Designing a minibinder against a bacterial DUF2254 family protein

The target, a bacterial DUF2254 family protein or one domain of it, had the sequence: TPVPVHSLLFRTSEALTSRQEAELEKAVAFGDIESPENGPFGAIRTISDIALKALSPAVNDPSRAVQALDQIEAILIRLSPMIDAQEKELASRPDASVLRDWMRSWAEYVAAATDEIRQFGTTSIQIQRRLRALFADLASICPASQHQALSERVAVLDRGTDRWWNDPLDRRLSTVADPEGIGGAERE

The starting minibinder had the sequence: KKKLKKKFIEEFFEYGSEFFKILNKLAKKLDDNGDGFDPDDLDDLTDEVVELIEFYNKIFKILLEN

Structure prediction before any mutation:
């Protein structure tokens, strides 16, 4: 593993005194640090940027973008139950407005993880089909409250198919989910 | 006291900076035609992101109790 980050984080967290915990809470509440942007949300954005770079005209390697999407899906699967639990706790605490502002919603995570890849991949059947598989996989495991963010994006894919592909075969191919991101595998 | 607060926070979030440096190195492997890129590197990255998520969940719980 290239990163010992987990060890440093646990050591610091385990060594916290009550005073240090109170100061950390205040700093997060005041936004003195780039807390949401340096945490899991920022990690998702960075991995999305890796996929976008792979889709750039200079690189033009959708298979690498699919590899990044594989990791994005794995991360979103693990985020889903944590975010659901957090949102339920916040719903019971209307006075926690600062904490609500500090956090990112499920919809915000899904948007950061997938929206630009979808937009830049509109002409790639491989990316379209991998995204459909990603949204389908997430829908199969996430709670109902998280479904709308996924179905909205599938609907955007459907509308893009109507606008972008003139041939009926290409339209059908773009709507088939492709969990492996190989492109056209079902026809072969 | 204010100095202690700032140093403590800087130590916690210096971790985030090092994490993103590692992500940028992986992005460069992908850009450079992937010589030496190993799918297992991405699996390790996912595990590190999950641990980061657990840390931020701990912060969430501390803030919720206050």

All structures and effects on binding described here were computed, and none was measured.

The first mutant, Leu23Ala, was predicted to be a much stronger binder than the starting design. Leu23, in the binder's first helix, had made no steady contact with the target, and the alanine only grazed target Thr46 and Ile50. However, the binder shifted, bringing its Phe19 against target Thr46 and Ile47, while its Leu26 replaced Leu30 against target Ile50. The smaller side chain probably let the helix settle onto this largely nonpolar patch. The mutant became the incumbent, the best design so far and the basis for further changes.

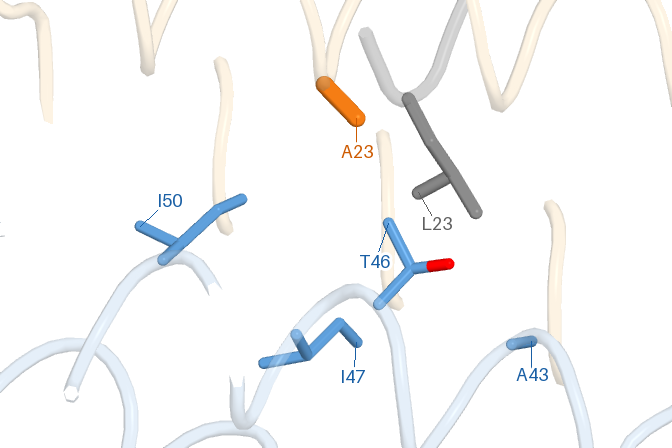
Leu23Ala near target Ala43, Thr46, Ile47 and Ile50, with the old side chain in gray, the new one in orange and target residues in blue. The close-ups each come from a single predicted structure, whose polar contacts are dashed; some don't hold up in repeat predictions, and the text doesn't count them.

For Asp31Glu, the computed effect on binding was flat. Both acids formed a salt bridge from the first helix to target Lys53, despite a shift in pose. The charge pairing evidently tolerated an extra methylene group without profiting from it, and Asp31 was retained.

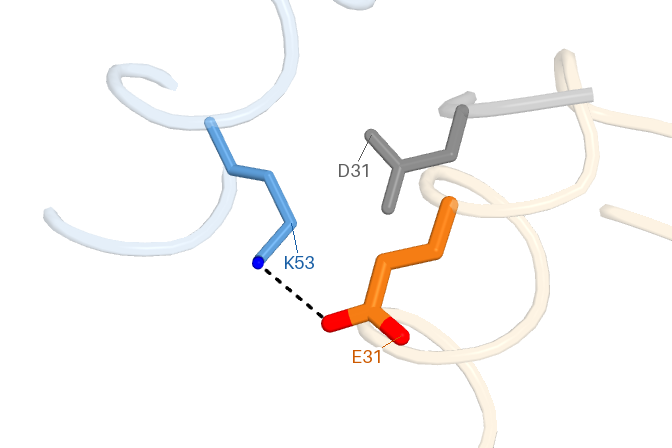
Asp31Glu beside target Lys53.

Leu4Ser was judged by the prediction to be probably a worse binder. Leu4, near the binder's amino terminus, had brushed target Glu23, Lys26 and Ala27, whereas the small, polar serine found no steady partner. The pose moved, and binder Ala27 lost contact with target Lys53. The leucine may have helped position the binder, and it stayed.

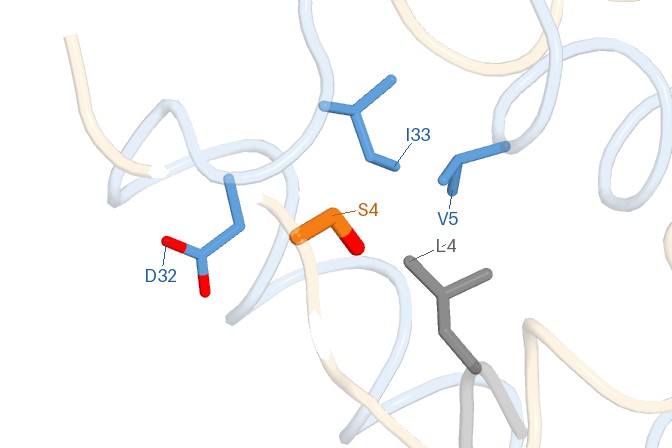
Leu4Ser with target Val5, Asp32 and Ile33, the old binder laid onto the new pose.

When Lys3Gln was introduced into the incumbent, predicted binding was essentially unchanged. The binder's lysine had only skimmed target Lys26, and in the shifted pose the glutamine made no lasting contact. This peripheral charge seemed to matter little, and the change was not kept.

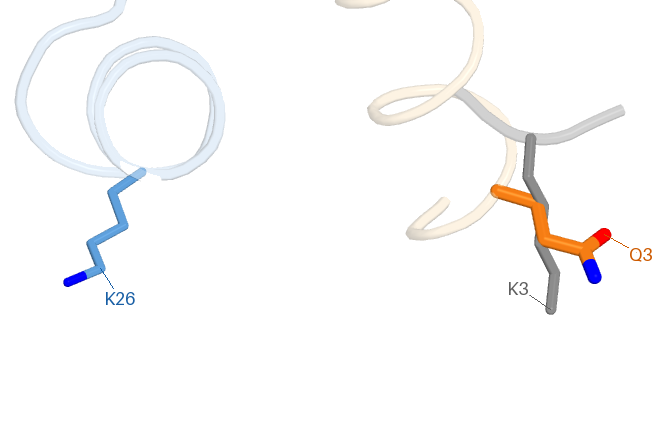
Lys3Gln near target Lys26.

Against the incumbent, Phe60Asn lost on predicted affinity. The ring of Phe60, in the binder's second helix, had nestled among target Gln86, Glu89, Leu90, Leu99, Trp102 and Met103. Asparagine lost Glu89 and Leu90 and met the rest only lightly. A short amide was presumably a poor filling for a pocket with so much hydrophobic lining, and Phe60 remained.

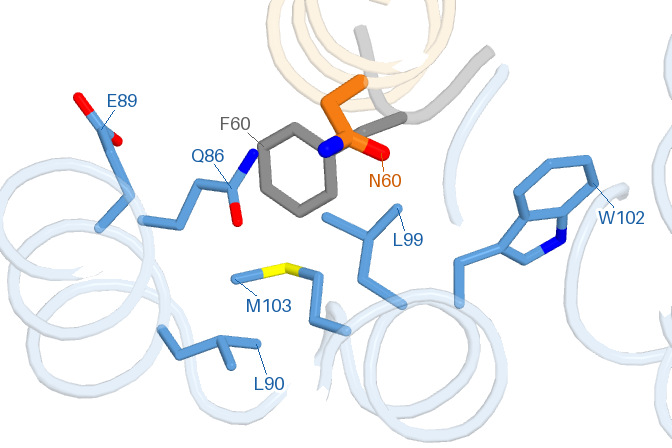
Phe60Asn among target Gln86, Glu89, Leu90, Leu99, Trp102 and Met103.

The Phe55Glu mutant, set against the incumbent, was a far weaker binder in the model and was discarded. Neither side chain at this second-helix position held a steady target contact. Yet the first helix was repositioned: binder Phe19 left target Thr46 and Ile47 for Gly39, binder Leu26 left target Ile50, and binder Ile9 and Phe13 met target Trp102. Phe55 may have supported the binder's own fold, a role for which a charged residue would be ill suited.

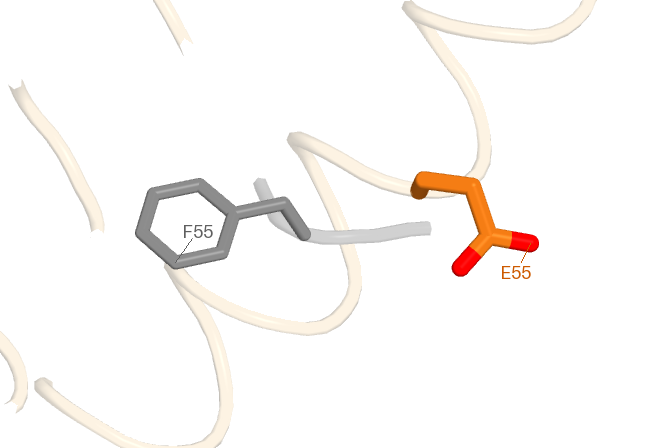
Phe55Glu, with the old binder laid onto the new pose and no target residue close enough to be drawn.

For Phe19Met with Glu65Gln, the computed outcome was strongly negative for binding, and neither was kept. Phe19 had covered target Ala43, Thr46 and Ile47, but the flexible methionine lay against Gly39 instead. Gln65, in the second helix, gained only a faint contact with target Arg93. Binder Phe20, Leu26 and Ala27 also lost their partners, although new contacts formed, including a backbone hydrogen bond between binder Asp35 and target Arg64. Losing the ring was a plausible cause, but the changes were not tested separately.

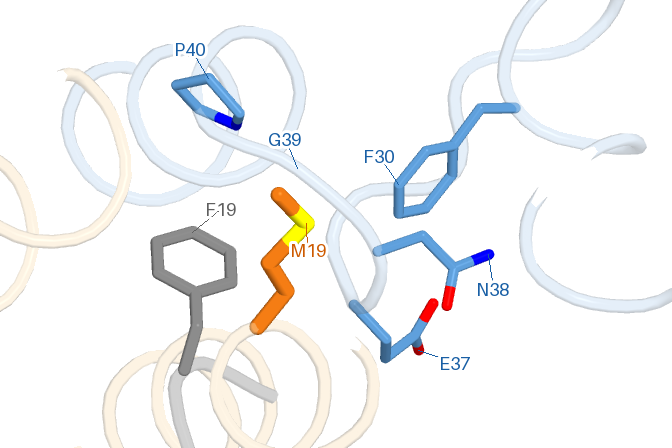
Phe19Met with target Phe30, Glu37, Asn38, Gly39 and Pro40, the old binder laid onto the new pose.

The combination of Asp31Pro and Leu42Phe was rated as probably a much worse binder. Proline gave up the salt bridge to target Lys53 and, lacking an amide hydrogen, may have disturbed the first helix. In the second helix, Phe42 kept the leucine's contacts with target Gln67 and Gln71 and added Ile50 and Ala68, but the pose shifted and binder Phe20 left target Thr46. The wider contact did not rescue the pair, and both changes were dropped.

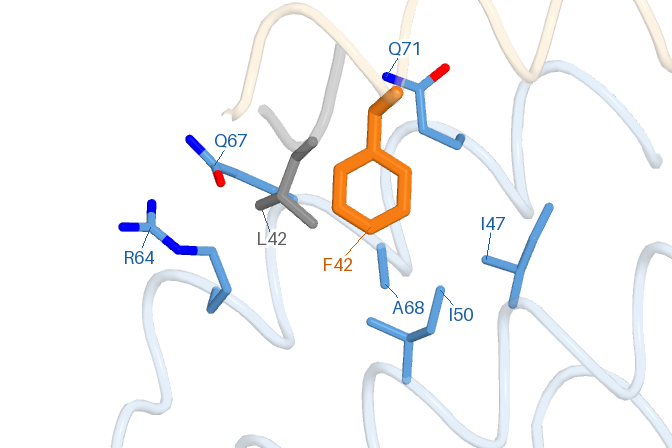
Leu42Phe among target Ile47, Ile50, Arg64, Gln67, Ala68 and Gln71.

When Val50Phe and Tyr56His were introduced together into the second helix, predicted binding improved. Val50 had scarcely reached target Arg78, whereas the phenylalanine lay against Ala74, Ile75 and Arg78. His56 preserved the tyrosine's contacts with target Pro40 and Trp102 and added Met82, and binder Ile53 gained target Arg78. The larger ring at 50 and the smaller one at 56 may both have improved the fit, though their shares were unknown. This mutant became the incumbent.

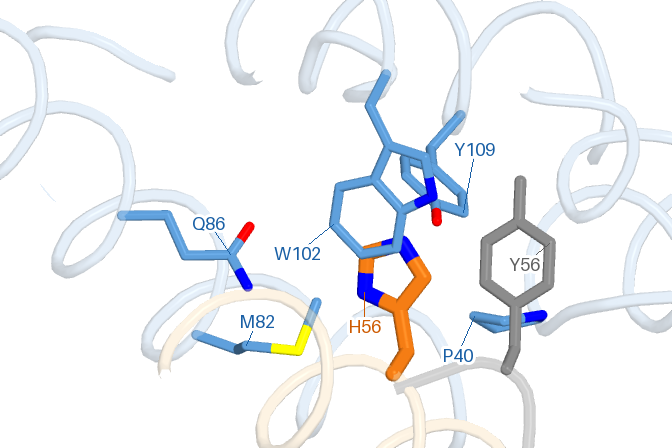
Tyr56His among target Pro40, Met82, Gln86, Trp102 and Tyr109.

Against the new incumbent, Phe13Tyr with Val49Ala tied on predicted affinity. In the first helix, Tyr13 kept the phenylalanine's contact with target Leu9 and exchanged Ser13 and Leu16 for Phe10. In the second, Ala49 still reached target Ile75 but no longer Ala43, while binder Thr46 gained packing against target Gln71. The effects may have been small or may have cancelled, and neither change was adopted.

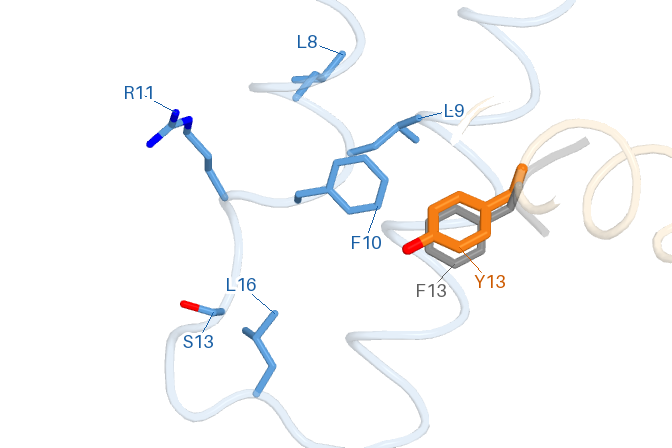
Phe13Tyr near target Leu8, Leu9, Phe10, Arg11, Ser13 and Leu16.

The mutant carrying Gly16Asn and Leu63Ala was predicted to bind more strongly than the incumbent. Gly16, in the first helix, had made no steady contact, but the asparagine hydrogen-bonded to target Asn38 and the backbone of Gly39. Ala63, in the second helix, kept target Leu99 and relinquished Trp102. As the pose adjusted, binder Ala27 formed a backbone hydrogen bond with target Lys53 and binder Phe37 met target Gln67, while binder Asp43 lost its hydrogen bond to target Gln71. An amide suited the exposed polar groups of the target loop and may explain the gain, although it was never tested alone. Both changes passed into the incumbent.

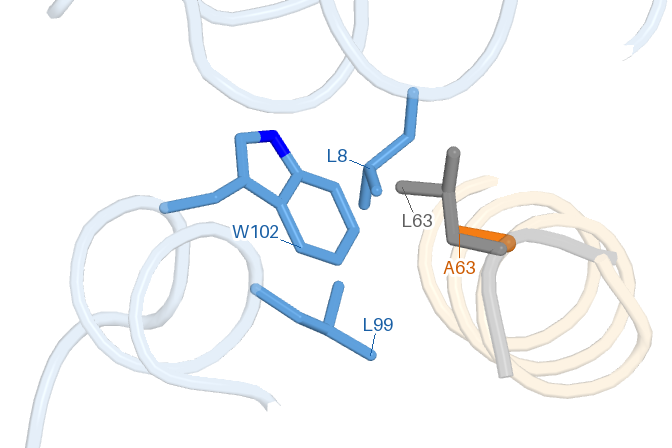
Leu63Ala near target Leu8, Leu99 and Trp102.

For Lys21Ala with Leu30Val, both in the first helix, the computed effect on binding was negative. Position 21 had no steady target contact in either form. Leu30 had by now come to rest against target Lys53, Ala54, Val59 and Arg64, and the shorter valine reached only Lys53. That lost packing was the likelier cause, though an indirect effect of Lys21Ala could not be excluded. The incumbent stood.

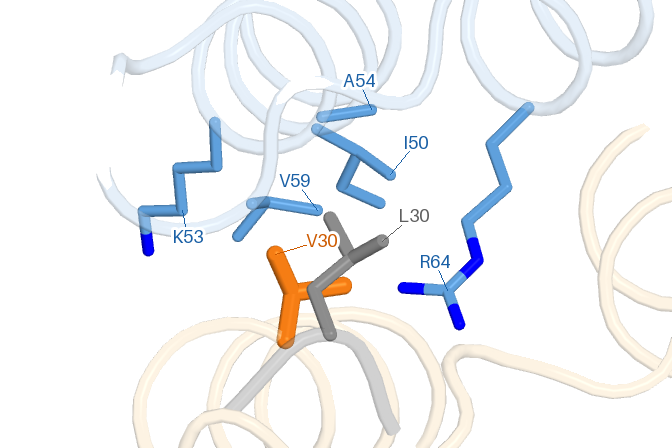
Leu30Val near target Ile50, Lys53, Ala54, Val59 and Arg64.

Leu30Val paired with Val49Ile was assessed as probably a far worse binder and was rejected. Val30 again retained only target Lys53. Ile49 added target Ile47 to Ala43 and Ile75, and binder Glu54 gained a salt bridge with target Arg78, but binder Phe20, Ala27 and Phe37 lost contacts as the pose moved. Since this mutant fared worse than the preceding one, extra bulk at 49 may have pushed the binder out of place.

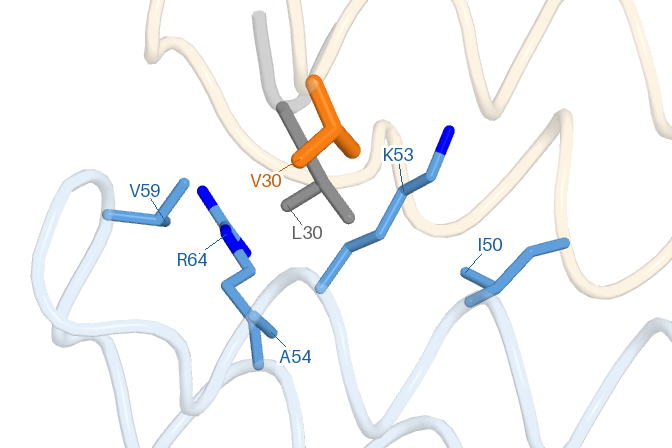
Leu30Val with target Ile50, Lys53, Ala54, Val59 and Arg64.

When Val49Gln and His56Tyr were introduced, predicted binding was greatly weakened, and the pair was set aside. The model could not place the binder with confidence, so no new contacts could be described. Tyrosine had been accommodated at 56 in earlier designs, which cast more suspicion on the glutamine. It put a longer, polar side chain where valine had sat against the nonpolar target residues Ala43 and Ile75.

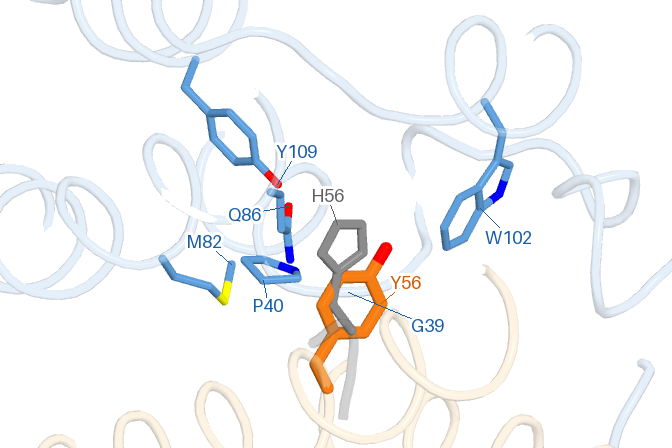
His56Tyr near target Gly39, Pro40, Met82, Gln86, Trp102 and Tyr109.

Against the incumbent, Phe12Glu with Phe20His lost heavily on predicted affinity. In the first helix, Phe12 had rested on target Ile33, Asn38 and Gly39, and Phe20 on target Glu37 and Thr46. Glu12 merely grazed target Ala27, His20 had no steady partner, and binder Asn16 lost its hydrogen bonds. The two rings probably helped hold the asparagine against the target loop, and both were retained.

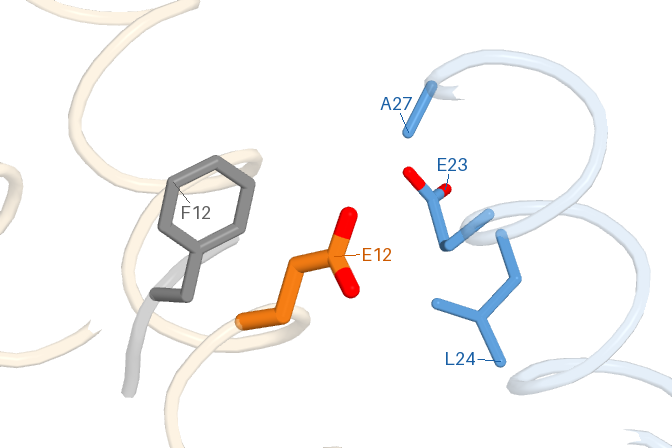
Phe12Glu with target Glu23, Leu24 and Ala27, the old binder laid onto the new pose.

The Leu30Phe mutant, set against the incumbent, was expected to be a much weaker binder. The ring kept target Lys53 and Ala54 and gained Ile50, but lost Val59 and Arg64. In the altered pose, binder Phe19, Phe20 and Phe37 lost target Ile47, Thr46 and Gln67, respectively. As valine had also missed Val59 and Arg64, the site appeared to select for shape as well as hydrophobicity. Leu30 stayed.

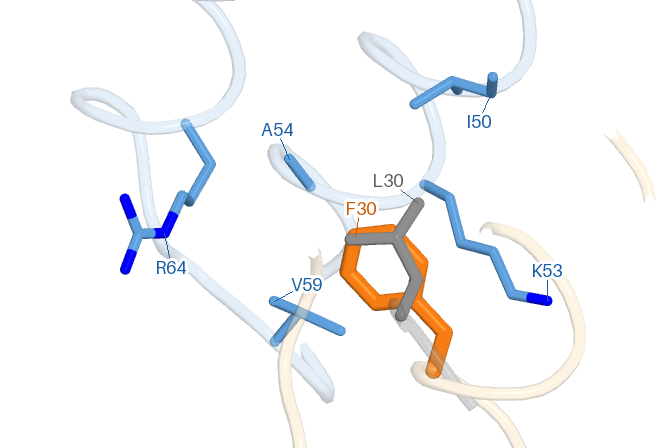
Leu30Phe among target Ile50, Lys53, Ala54, Val59 and Arg64.

For Gly34Asp with Leu64Ile, the computed outcome was flat. Position 34, in the loop between the binder's helices, kept its backbone hydrogen bond with target Arg64, a bond that needs no particular side chain. Ile64, late in the second helix, preserved the contacts with target Glu89 and Arg93 but lost Leu99, and binder Ala27 lost its hydrogen bond to target Lys53. These losses appeared tolerable, but the incumbent was not replaced.

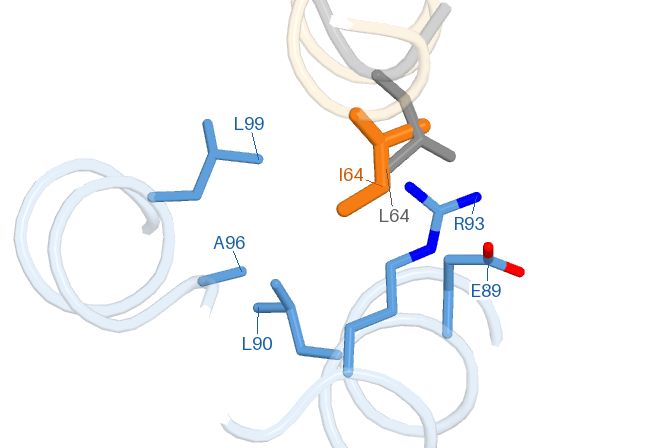
Leu64Ile near target Glu89, Leu90, Arg93, Ala96 and Leu99.

Phe13Lys was marked by the prediction as probably a worse binder and was not adopted. In the incumbent's pose, Phe13 lay against target Gly31, whereas lysine made no steady contact. Binder Phe37 also left target Gln67, and binder Ala27 traded its hydrogen bond to target Lys53 for simple packing, although binder Asp43 regained its bond to target Gln71. Given the earlier tie with tyrosine, a flat ring seemed to suit this position better than a flexible, charged chain.

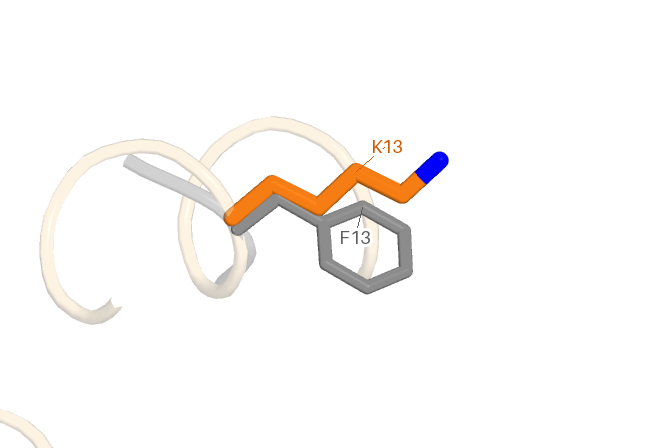
Phe13Lys, with the old binder laid onto the new pose and no target residue close enough to be drawn.

The best design overall thus carried Gly16Asn, Leu23Ala, Val50Phe, Tyr56His and Leu63Ala. Its interface was modelled with confidence, and it was predicted to bind far better than the starting design. Its sequence was: KKKLKKKFIEEFFEYNSEFFKIANKLAKKLDDNGDGFDPDDLDDLTDEVFELIEFHNKIFKIALEN

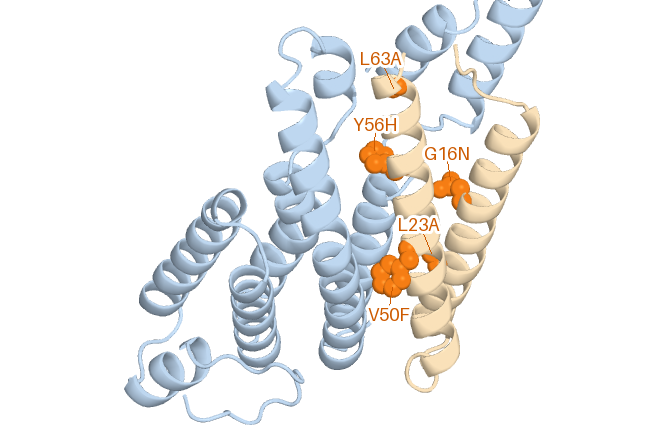
The final complex, with the target in pale blue, the binder in pale orange and the side chains that differ from the start as orange spheres.

The predictions favored a broad, mostly hydrophobic interface built from both binder helices. On the first, they favored aromatic rings at 12, 13, 19 and 20, covering the target from Gly31 to Ile47, and a small residue at 23. Leucine fitted best at 30, against target Ala54, Val59 and Arg64. Polar groups belonged where they had partners: asparagine at 16 for target Asn38 and Gly39, and either acid at 31 for target Lys53.

On the second helix, the predictions favored a small nonpolar residue at 49 against target Ile75, and phenylalanine at 60 in the pocket of target Leu90, Leu99, Trp102 and Met103. Phenylalanine at 50, beside target Arg78, and histidine at 56, between target Pro40 and Trp102, were favored as a pair. The predictions disfavored polar replacements for Leu4 or the contacting phenylalanines, and a charge in place of Phe55, even though it lay outside the interface. Mutants with proline at 31 or extra bulk at 30, 42 or 49 also fared poorly, mostly in paired changes, suggesting that a new contact was seldom worth displacing the rest of the binder.